# Fitting a nanobody loop to cytidine deaminase

This site on cytidine deaminase poses a mixed chemical problem. A helix bearing positive charges lies beside a strand that offers backbone hydrogen bonds, with nonpolar side chains among them. A binder must cover the greasy surface without stranding polar groups.

Target sequence: MTDTSALDPEDRKIVTLARSARARNGVPEGAAVRDETGRTYVAGTVDLDSLKLSALRTAVAMAVASGAKSLEAAAVVTEAETASDADRAAVRDLGGPQTPVLVAGPDGTVRETVTAG

Starting nanobody: QLQLVESGGGLVQAGGSLRLSCTASGFVDGMGWFRQGPGKEREFVASISKSSGSTYYADSVKGRFTISRDNAKNTLYLQMNSLKSEDTAVYYCAAVNHVSVYPGLLEEEIDYWGKGTRVTVSS

Structure prediction before any mutation:
């Protein structure tokens, strides 16, 4: 648990954006990813009848569709204890296995940082 | 370092018009205007998305203010018509460097702020 660790300002930013996406849109999860140029992509859970995407997979898809070639970091704001295997796999596909994934609760407190694996 | 430079503020009588400008020194994903009236918290006024051109307005200015941009000049405009005394404020240009599908801007999301330009609406 890393709730009191100093975060880089850029990592605090993606957590803040993820929390905002979750809260202002009333969705179960919010997520943000930062690409190799520092550009950030922010999304919430997508839950349509025939299209269901987690927030983190949606943010990764936005990055890919926008031409991102890698990821520096990812964040998810969720009530779950950790990032799902599917979320981590999507981050790994774009950012590689060492990409940090910050997992925060609804209040924005980072519970843990895991690698995409 | 990206800079936002506002101009166009001044003194105007109620019912009048002003046009604010903001020039960005580099690329940003979204831009908008906030304002802070005397003794008040800074509040969102209007925003425009670079990619889609979609605009969003605070209820208090909808129908009276128009936000637009000139991509060739990297300049954001706010046309303010039918001005009221409650529009008196320092107006801040704001910009974000992130991609989002959600409308409007929250102050906590802002990456770059201008120094502000004062608008005074006299009765």
């Amino acid at each position: 648990m890393t709730d009191t660790s100093a975060l880089d300002p850029e990592d605090r930013k993606i957590v803040t954006l993820a929390r905002s996406a979750r809260a202002r849109n009333g969705v179960p999860e919010g997520a943000a990813v930062r690409d190799e140029t520092g550009r950030t992509y922010v999304a919430g859970t997508v839950d349509l009848d025939s299209l269901k995407l987690s927030a983190l997979r949606t943010a990764v898809a936005m990055a890919v569709a926008s031409g991102a070639k890698s990821l520096e970091a990812a964040a998810v704001v969720t009530e779950a204890e950790t990032a799902s295997d599917a979320d981590r796999a999507a981050v790994r596909d774009l950012g590689g296995p060492q990409t940090p994934v910050l997992v925060a609760g609804p209040d924005g407190t980072v519970r843990e940082t895991v690698t995409a694996g | 370092q990206l800079q936002l430079v506002e101009s166009g503020g001044g003194l105007v009588q109620a019912g009048g018009s002003l046009r604010l400008s903001c020039t960005a020194s580099g690329f940003v994903d979204g831009m908008g205007w906030f304002r802070q009236g005397p003794g008040k918290e800074r509040e969102f006024v209007a925003s425009i998305s670079k990619s889609s051109g979609s605009t969003y307005y605070a209820d208090s200015v909808k129908g009276r203010f128009t936000i637009s941009r000139d991509n060739a000049k990297n300049t954001l405009y706010l046309q303010m018509n039918s001005l009221k005394s409650e529009d008196t404020a320092v107006y801040y240009c704001a910009a974000v460097n992130h991609v989002s599908v959600y409308p409007g801007l929250l102050e906590e999301e802002i990456d770059y702020w201008g120094k502000g330009t004062r608008v005074t609406v006299s009765s």

Numbering is sequential along each chain and follows no antibody scheme. Positions 27, 29 and 97–111 (in the long CDR3 loop) are the binder's; all others mentioned are the target's. Every structure and binding verdict here comes from computation, with no experiment behind it. Each design modifies the reference, the best so far, and is compared with it.

## Design 1: threonine in place of Ser100, arginine in place of Glu109

Ser100 grazes Val42, while Glu109 rests on Leu17, hydrogen-bonds to Ser20 and forms a salt bridge with Arg24. What do these mutations do?

Prediction: Binding is reduced, and no reliable complex emerges. Arginine probably repels Arg24, though neither mutation is tested alone.

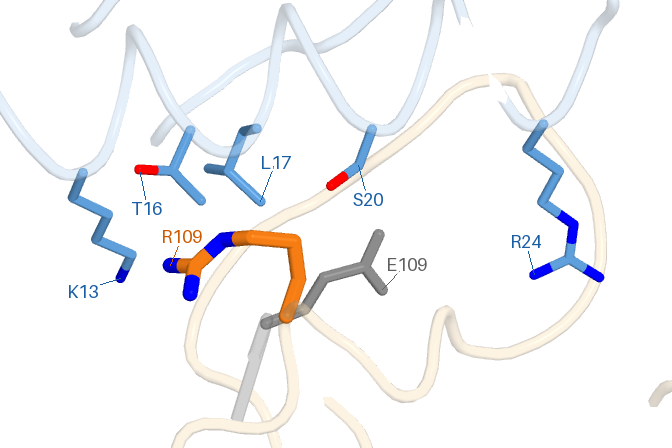
Arginine (orange) in place of Glu109 (gray), with target residues including Leu17, Ser20 and Arg24 (blue). Throughout, dashed lines are the polar contacts of just the one model drawn; a bond that most other predictions lack is treated as absent in the text.

## Design 2: isoleucine in place of Val99, glutamate in place of Val101

Val99 pairs its backbone with Thr40 and Val42 and touches Tyr41; Val101 has no lasting contact. How do larger residues fare?

Prediction: The design comes out ahead and becomes the reference. Ile99 adds contact with Arg39, while Glu101 touches Ala43 and hydrogen-bonds to the backbones of Val42 and Gly44. Fuller engagement of the strand probably helps, but either mutation could be responsible.

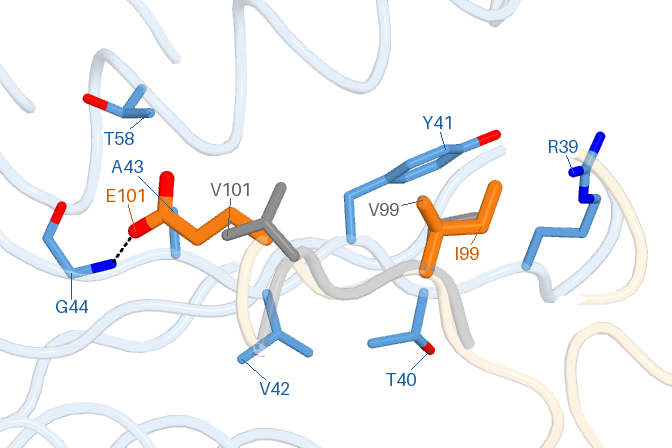
Isoleucine and glutamate in place of Val99 and Val101, along target Arg39 to Gly44.

## Design 3: glutamate in place of Asp29

Asp29, in CDR1, forms a salt bridge with Arg39. Does the acid's length matter?

Prediction: Binding is essentially unchanged, so Asp29 stays. The bridge persists, suggesting either acid can reach, although Asn97 loses a hydrogen bond to Lys13.

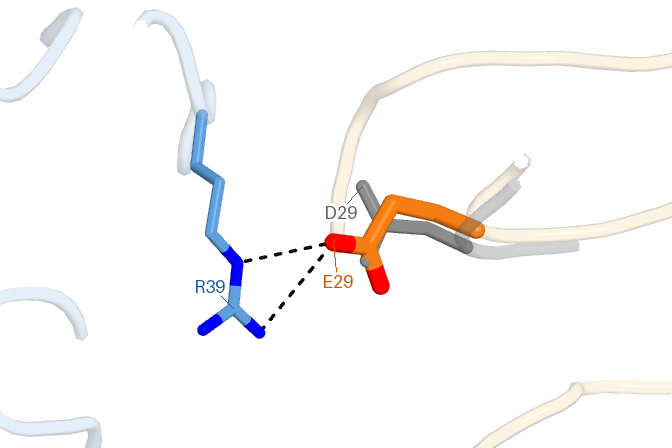
Glutamate in place of Asp29, beside target Arg39.

## Design 4: histidine in place of Gly104

Gly104 hydrogen-bonds to Arg24 through its backbone. What does adding a side chain do?

Prediction: Histidine is expected to impair binding. That bond survives and Phe27 meets Arg39, but the Tyr102–Ala21 and Asn97–Lys13 contacts disappear, suggesting a shifted loop.

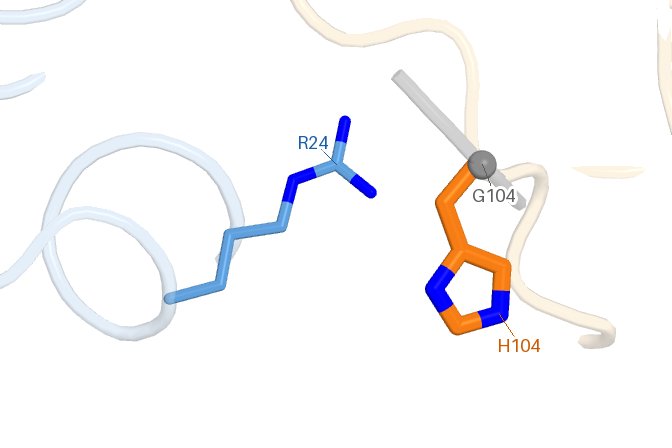
Histidine in place of Gly104, beside target Arg24.

## Design 5: aspartate in place of Tyr102

Tyr102 lies against Ala21, Asn25, Ala43 and Gly44, hydrogen-bonding to the Gly44 backbone. How does a small acid compare?

Prediction: It comes out behind. Asp102 gains a salt bridge with Arg24, and Phe27 meets Arg39, but the tyrosine's contacts vanish, as do hydrogen bonds from Asn97, Glu101 and Glu109. One charge pair apparently cannot compensate.

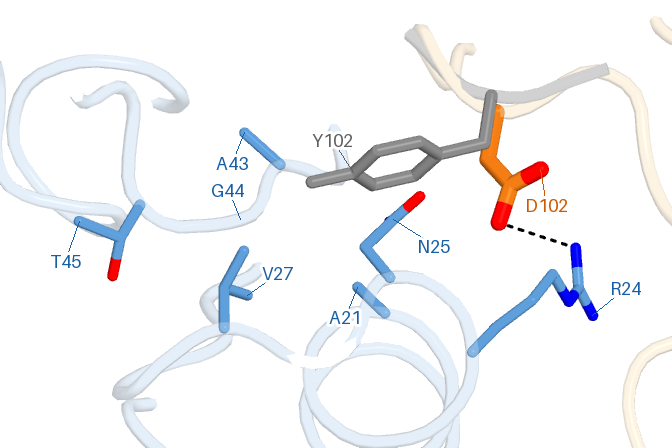
Aspartate in place of Tyr102, near target Ala21, Arg24 and Gly44.

## Design 6: serine in place of Glu101

Glu101 bonds to the Val42 and Gly44 backbones and touches Ala43. What if it becomes short and neutral?

Prediction: Binding stays level, and Glu101 is kept. Serine retains the Val42 bond and trades the other contacts for Met62, so the charge seems dispensable.

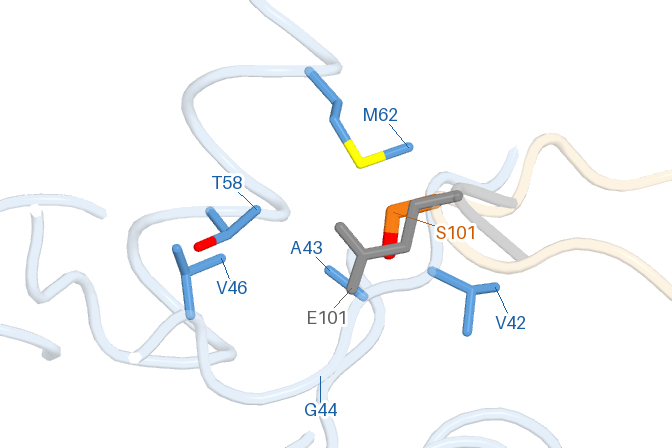
Serine in place of Glu101, near target Val42 and Met62.

## Design 7: tryptophan in place of Ser100

Ser100 only brushes Arg24, Val42 and Met62. What does a large ring do here?

Prediction: Modelled binding is reduced. Trp100 contacts Leu17 and Val42, and Tyr102 meets Arg24, but Glu101 and Tyr102 leave Ala43 and the Glu101–Gly44 bond breaks. The bulk probably displaces its neighbours.

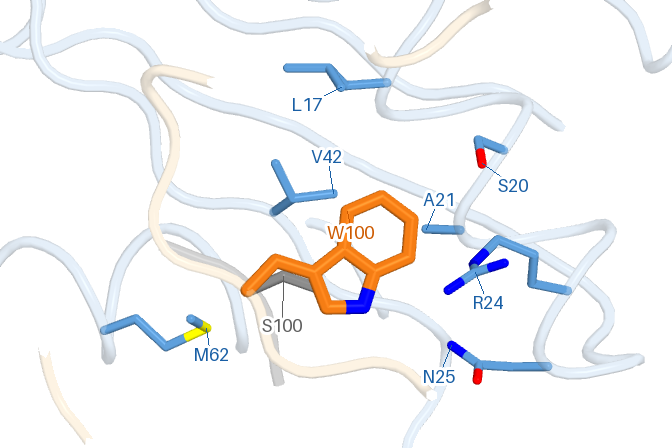
Tryptophan in place of Ser100, near target Leu17 and Val42.

## Design 8: serine in place of Asp29, tyrosine in place of His98

Asp29 pairs with Arg39, and His98 nestles against Leu17, Thr40 and Val42. What follows from removing a charge and enlarging a ring?

Prediction: The pair comes out behind, with no dependable placement on the target. A lost salt bridge or a crowded ring could each explain it.

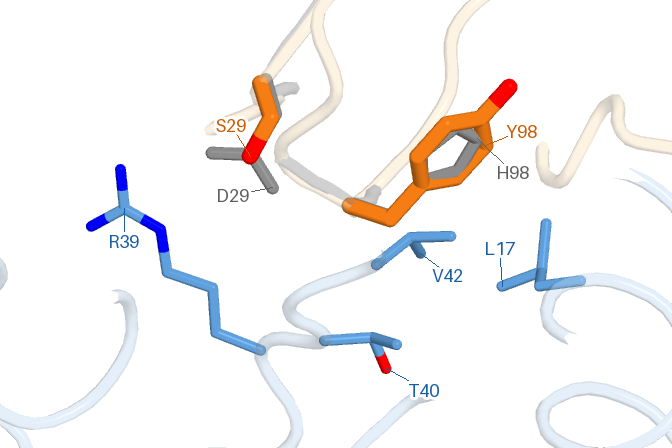
Serine and tyrosine in place of Asp29 and His98, with target Leu17, Arg39, Thr40 and Val42.

## Design 9: histidine in place of Glu101

Glu101 runs along Val42, Ala43 and Gly44. How does a polar ring compare?

Prediction: Binding is about the same, leaving the reference as it is. His101 merely skims Met62, and Tyr102 stops resting on Gly44. The contacts do not explain why these losses are tolerated.

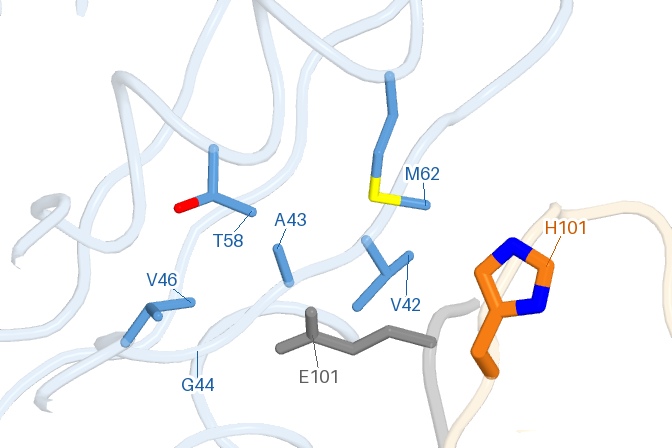
Histidine in place of Glu101, near target Val42, Gly44 and Met62.

## Design 10: glutamines in place of Tyr102 and Pro103

Tyr102 spans the target's helix and strand, and the Pro103 backbone bonds to Arg24. What do two flexible amides do?

Prediction: Binding is roughly unchanged, and neither is adopted. Gln103 keeps the backbone bond, Gln102 leans on Arg24 and Phe27 meets Arg39. These contacts may offset losing the tyrosine and Glu101's hold on Ala43 and Gly44.

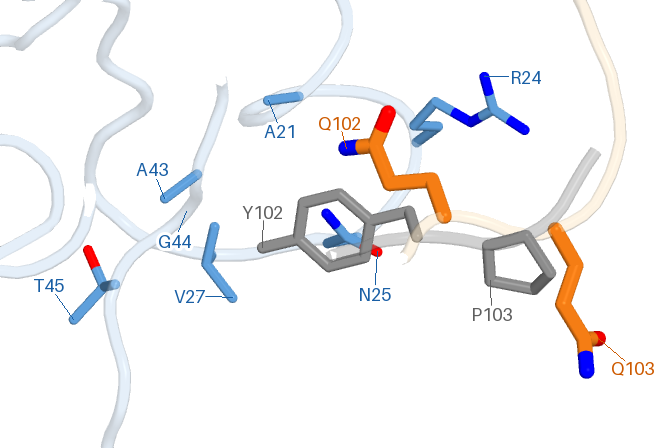
Glutamines in place of Tyr102 and Pro103, near target Arg24, Asn25 and Gly44.

## Design 11: aspartates in place of Tyr102 and Glu109

Tyr102 covers the patch around Ala21 and Gly44; Glu109 engages Leu17, Ser20 and Arg24. How do two short acids fare?

Prediction: Computed binding is sharply reduced, and the complex cannot be modelled confidently. Asp102 is already unfavourable alone, and Asp109 may additionally fall short of its partners.

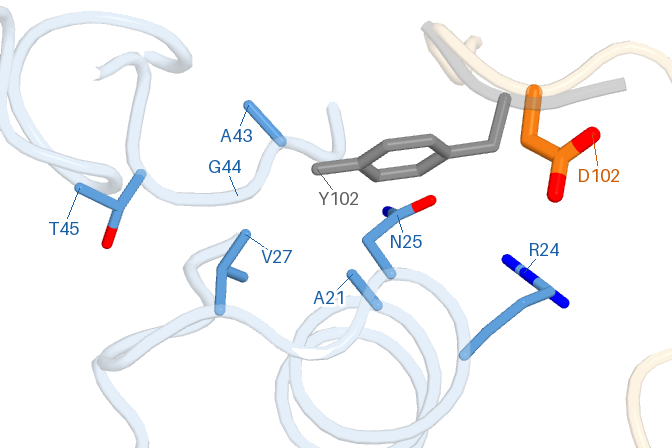
Aspartate in place of Tyr102, with target Ala21, Asn25 and Gly44.

## Design 12: leucine in place of Gly104

Gly104 offers Arg24 a backbone hydrogen bond. What happens with a branched, nonpolar residue?

Prediction: Leucine comes out far behind, with no trustworthy bound arrangement. The loop may need glycine's small size or unusual backbone freedom.

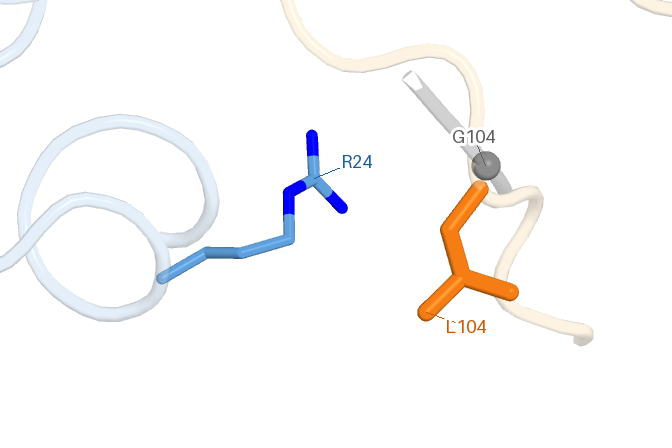
Leucine in place of Gly104, beside target Arg24.

## Design 13: methionine in place of Glu101

Glu101 touches Ala43 between its bonds to Val42 and Gly44. What does a long, nonpolar side chain change?

Prediction: Modelled binding is greatly improved, making this the reference. Met101 keeps the Val42 bond and lies against Ala43, Val46 and Met62, although the Gly44 bond goes and Tyr102 leaves Ala43. Its flexible chain probably fills a hydrophobic patch that the polar residues cover poorly.

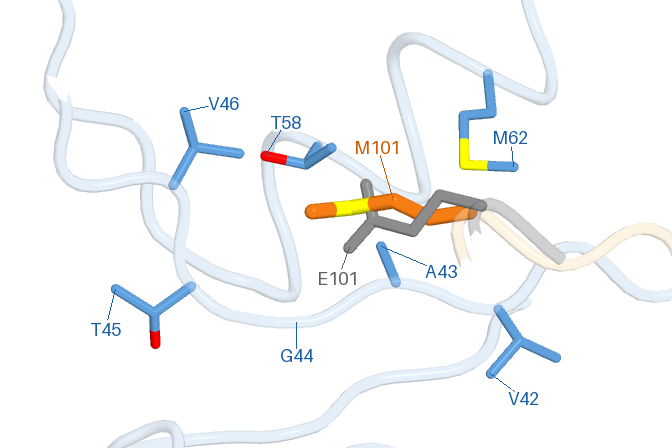
Methionine in place of Glu101, near target Ala43, Val46 and Met62.

## Design 14: glutamine in place of Tyr102

Tyr102 now contacts Ala21, Asn25 and Gly44. How does glutamine behave between Met101 and Pro103?

Prediction: It is expected to impair binding severely. Gln102 touches Ala21 and Arg24 and hydrogen-bonds to Asn25, but Met101 loses Val42, Ala43 and Val46. Tyrosine may brace methionine; design 10, which tolerates glutamine, has different neighbours on both sides.

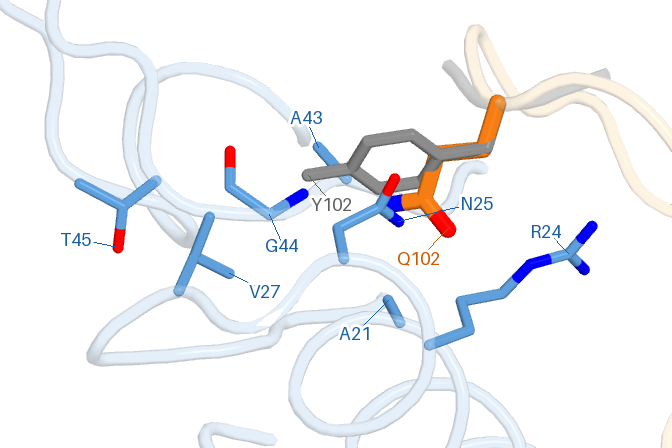
Glutamine in place of Tyr102, near target Ala21, Arg24 and Asn25.

## Design 15: histidine in place of Glu108

Glu108 sits against Ser20 on the target helix. Does its charge matter?

Prediction: Binding holds steady, and Glu108 remains. Histidine makes the same contact, which apparently needs no negative charge.

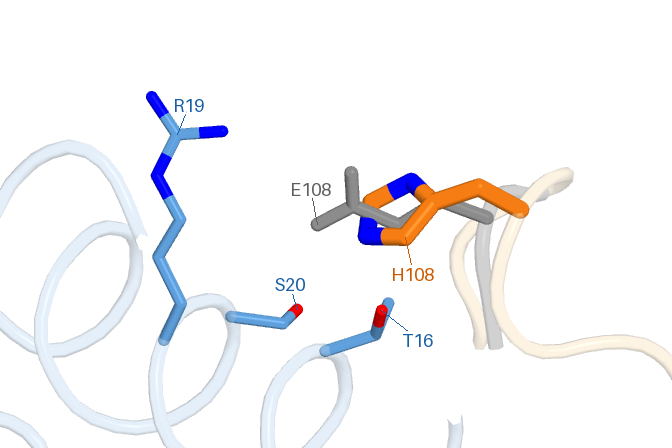
Histidine in place of Glu108, near target Thr16, Arg19 and Ser20.

## Design 16: tyrosines in place of Leu106 and Asp111

Leu106 leans on Arg24, and Asp111 forms a salt bridge with Lys13. What do two aromatic rings bring?

Prediction: The design falls behind. Both tyrosines touch the same partners, but the salt bridge disappears, as do the bonds from Pro103 and Gly104 to Arg24. Gains including Glu108–Arg24 and Phe27–Arg39 seem insufficient, and neither mutation can be singled out.

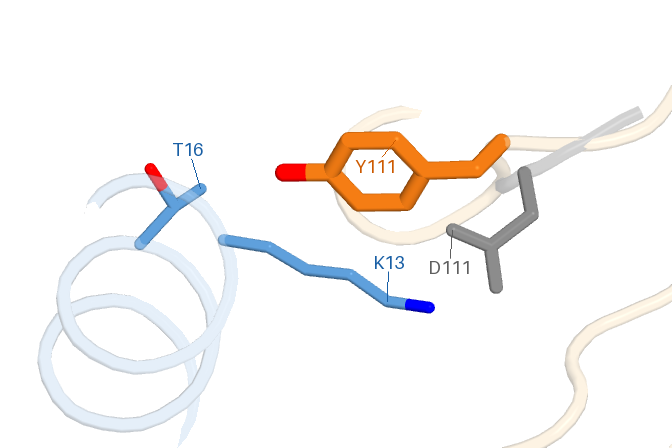
Tyrosine in place of Asp111, near target Lys13 and Thr16.

## Design 17: tryptophan in place of Gly104

Gly104 and Pro103 both hold Arg24 through their backbones. What does the largest side chain do?

Prediction: Computed binding is reduced. Trp104 only grazes Arg24 and Asn25, and both backbone bonds are lost, again suggesting a distorted loop.

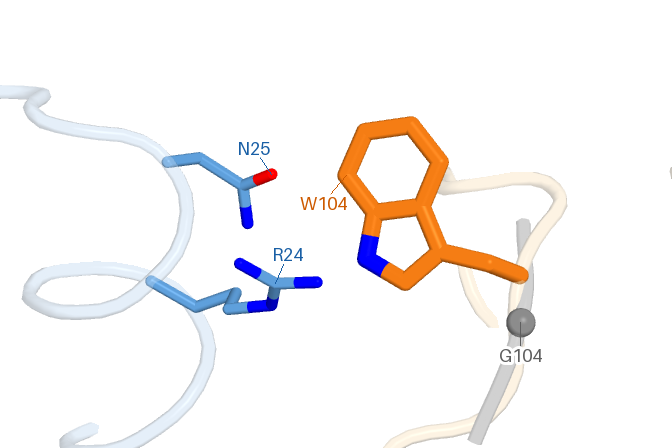
Tryptophan in place of Gly104, near target Arg24 and Asn25.

## What this target wants from a binder

Design 13 is the best overall, far ahead of the start in the prediction and with a confidently modelled interface. It carries isoleucine in place of Val99 and methionine in place of Val101.

Final sequence: QLQLVESGGGLVQAGGSLRLSCTASGFVDGMGWFRQGPGKEREFVASISKSSGSTYYADSVKGRFTISRDNAKNTLYLQMNSLKSEDTAVYYCAAVNHISMYPGLLEEEIDYWGKGTRVTVSS

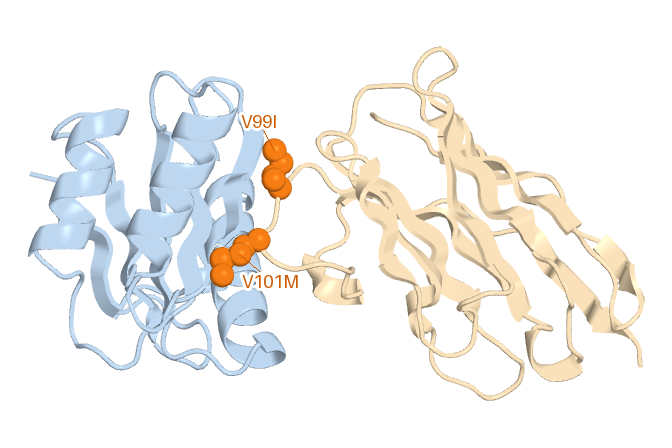
The final complex, with the target pale blue, the binder pale orange, and Ile99 and Met101 as orange spheres.

Along the target strand, the predictions favor backbone pairing from Ile99 and Met101, with His98 against Leu17, Thr40 and Val42. The clearest single gain is a long, flexible, nonpolar side chain at 101 that reaches Val46 and Met62, with tyrosine kept beside it at 102.

Around this core, they favor acids facing the target's positive charges: Asp29 (or glutamate) at Arg39, Glu109 at Arg24 and Asp111 at Lys13, though these charges are removed only in paired mutations. Pro103, Gly104 and Leu106 also hold Arg24, while position 108 tolerates histidine. The changes to avoid are replacing glycine at 104, adding tryptophan's bulk at 100, and trading the ring at 102 for a short acid or, beside Met101, for glutamine.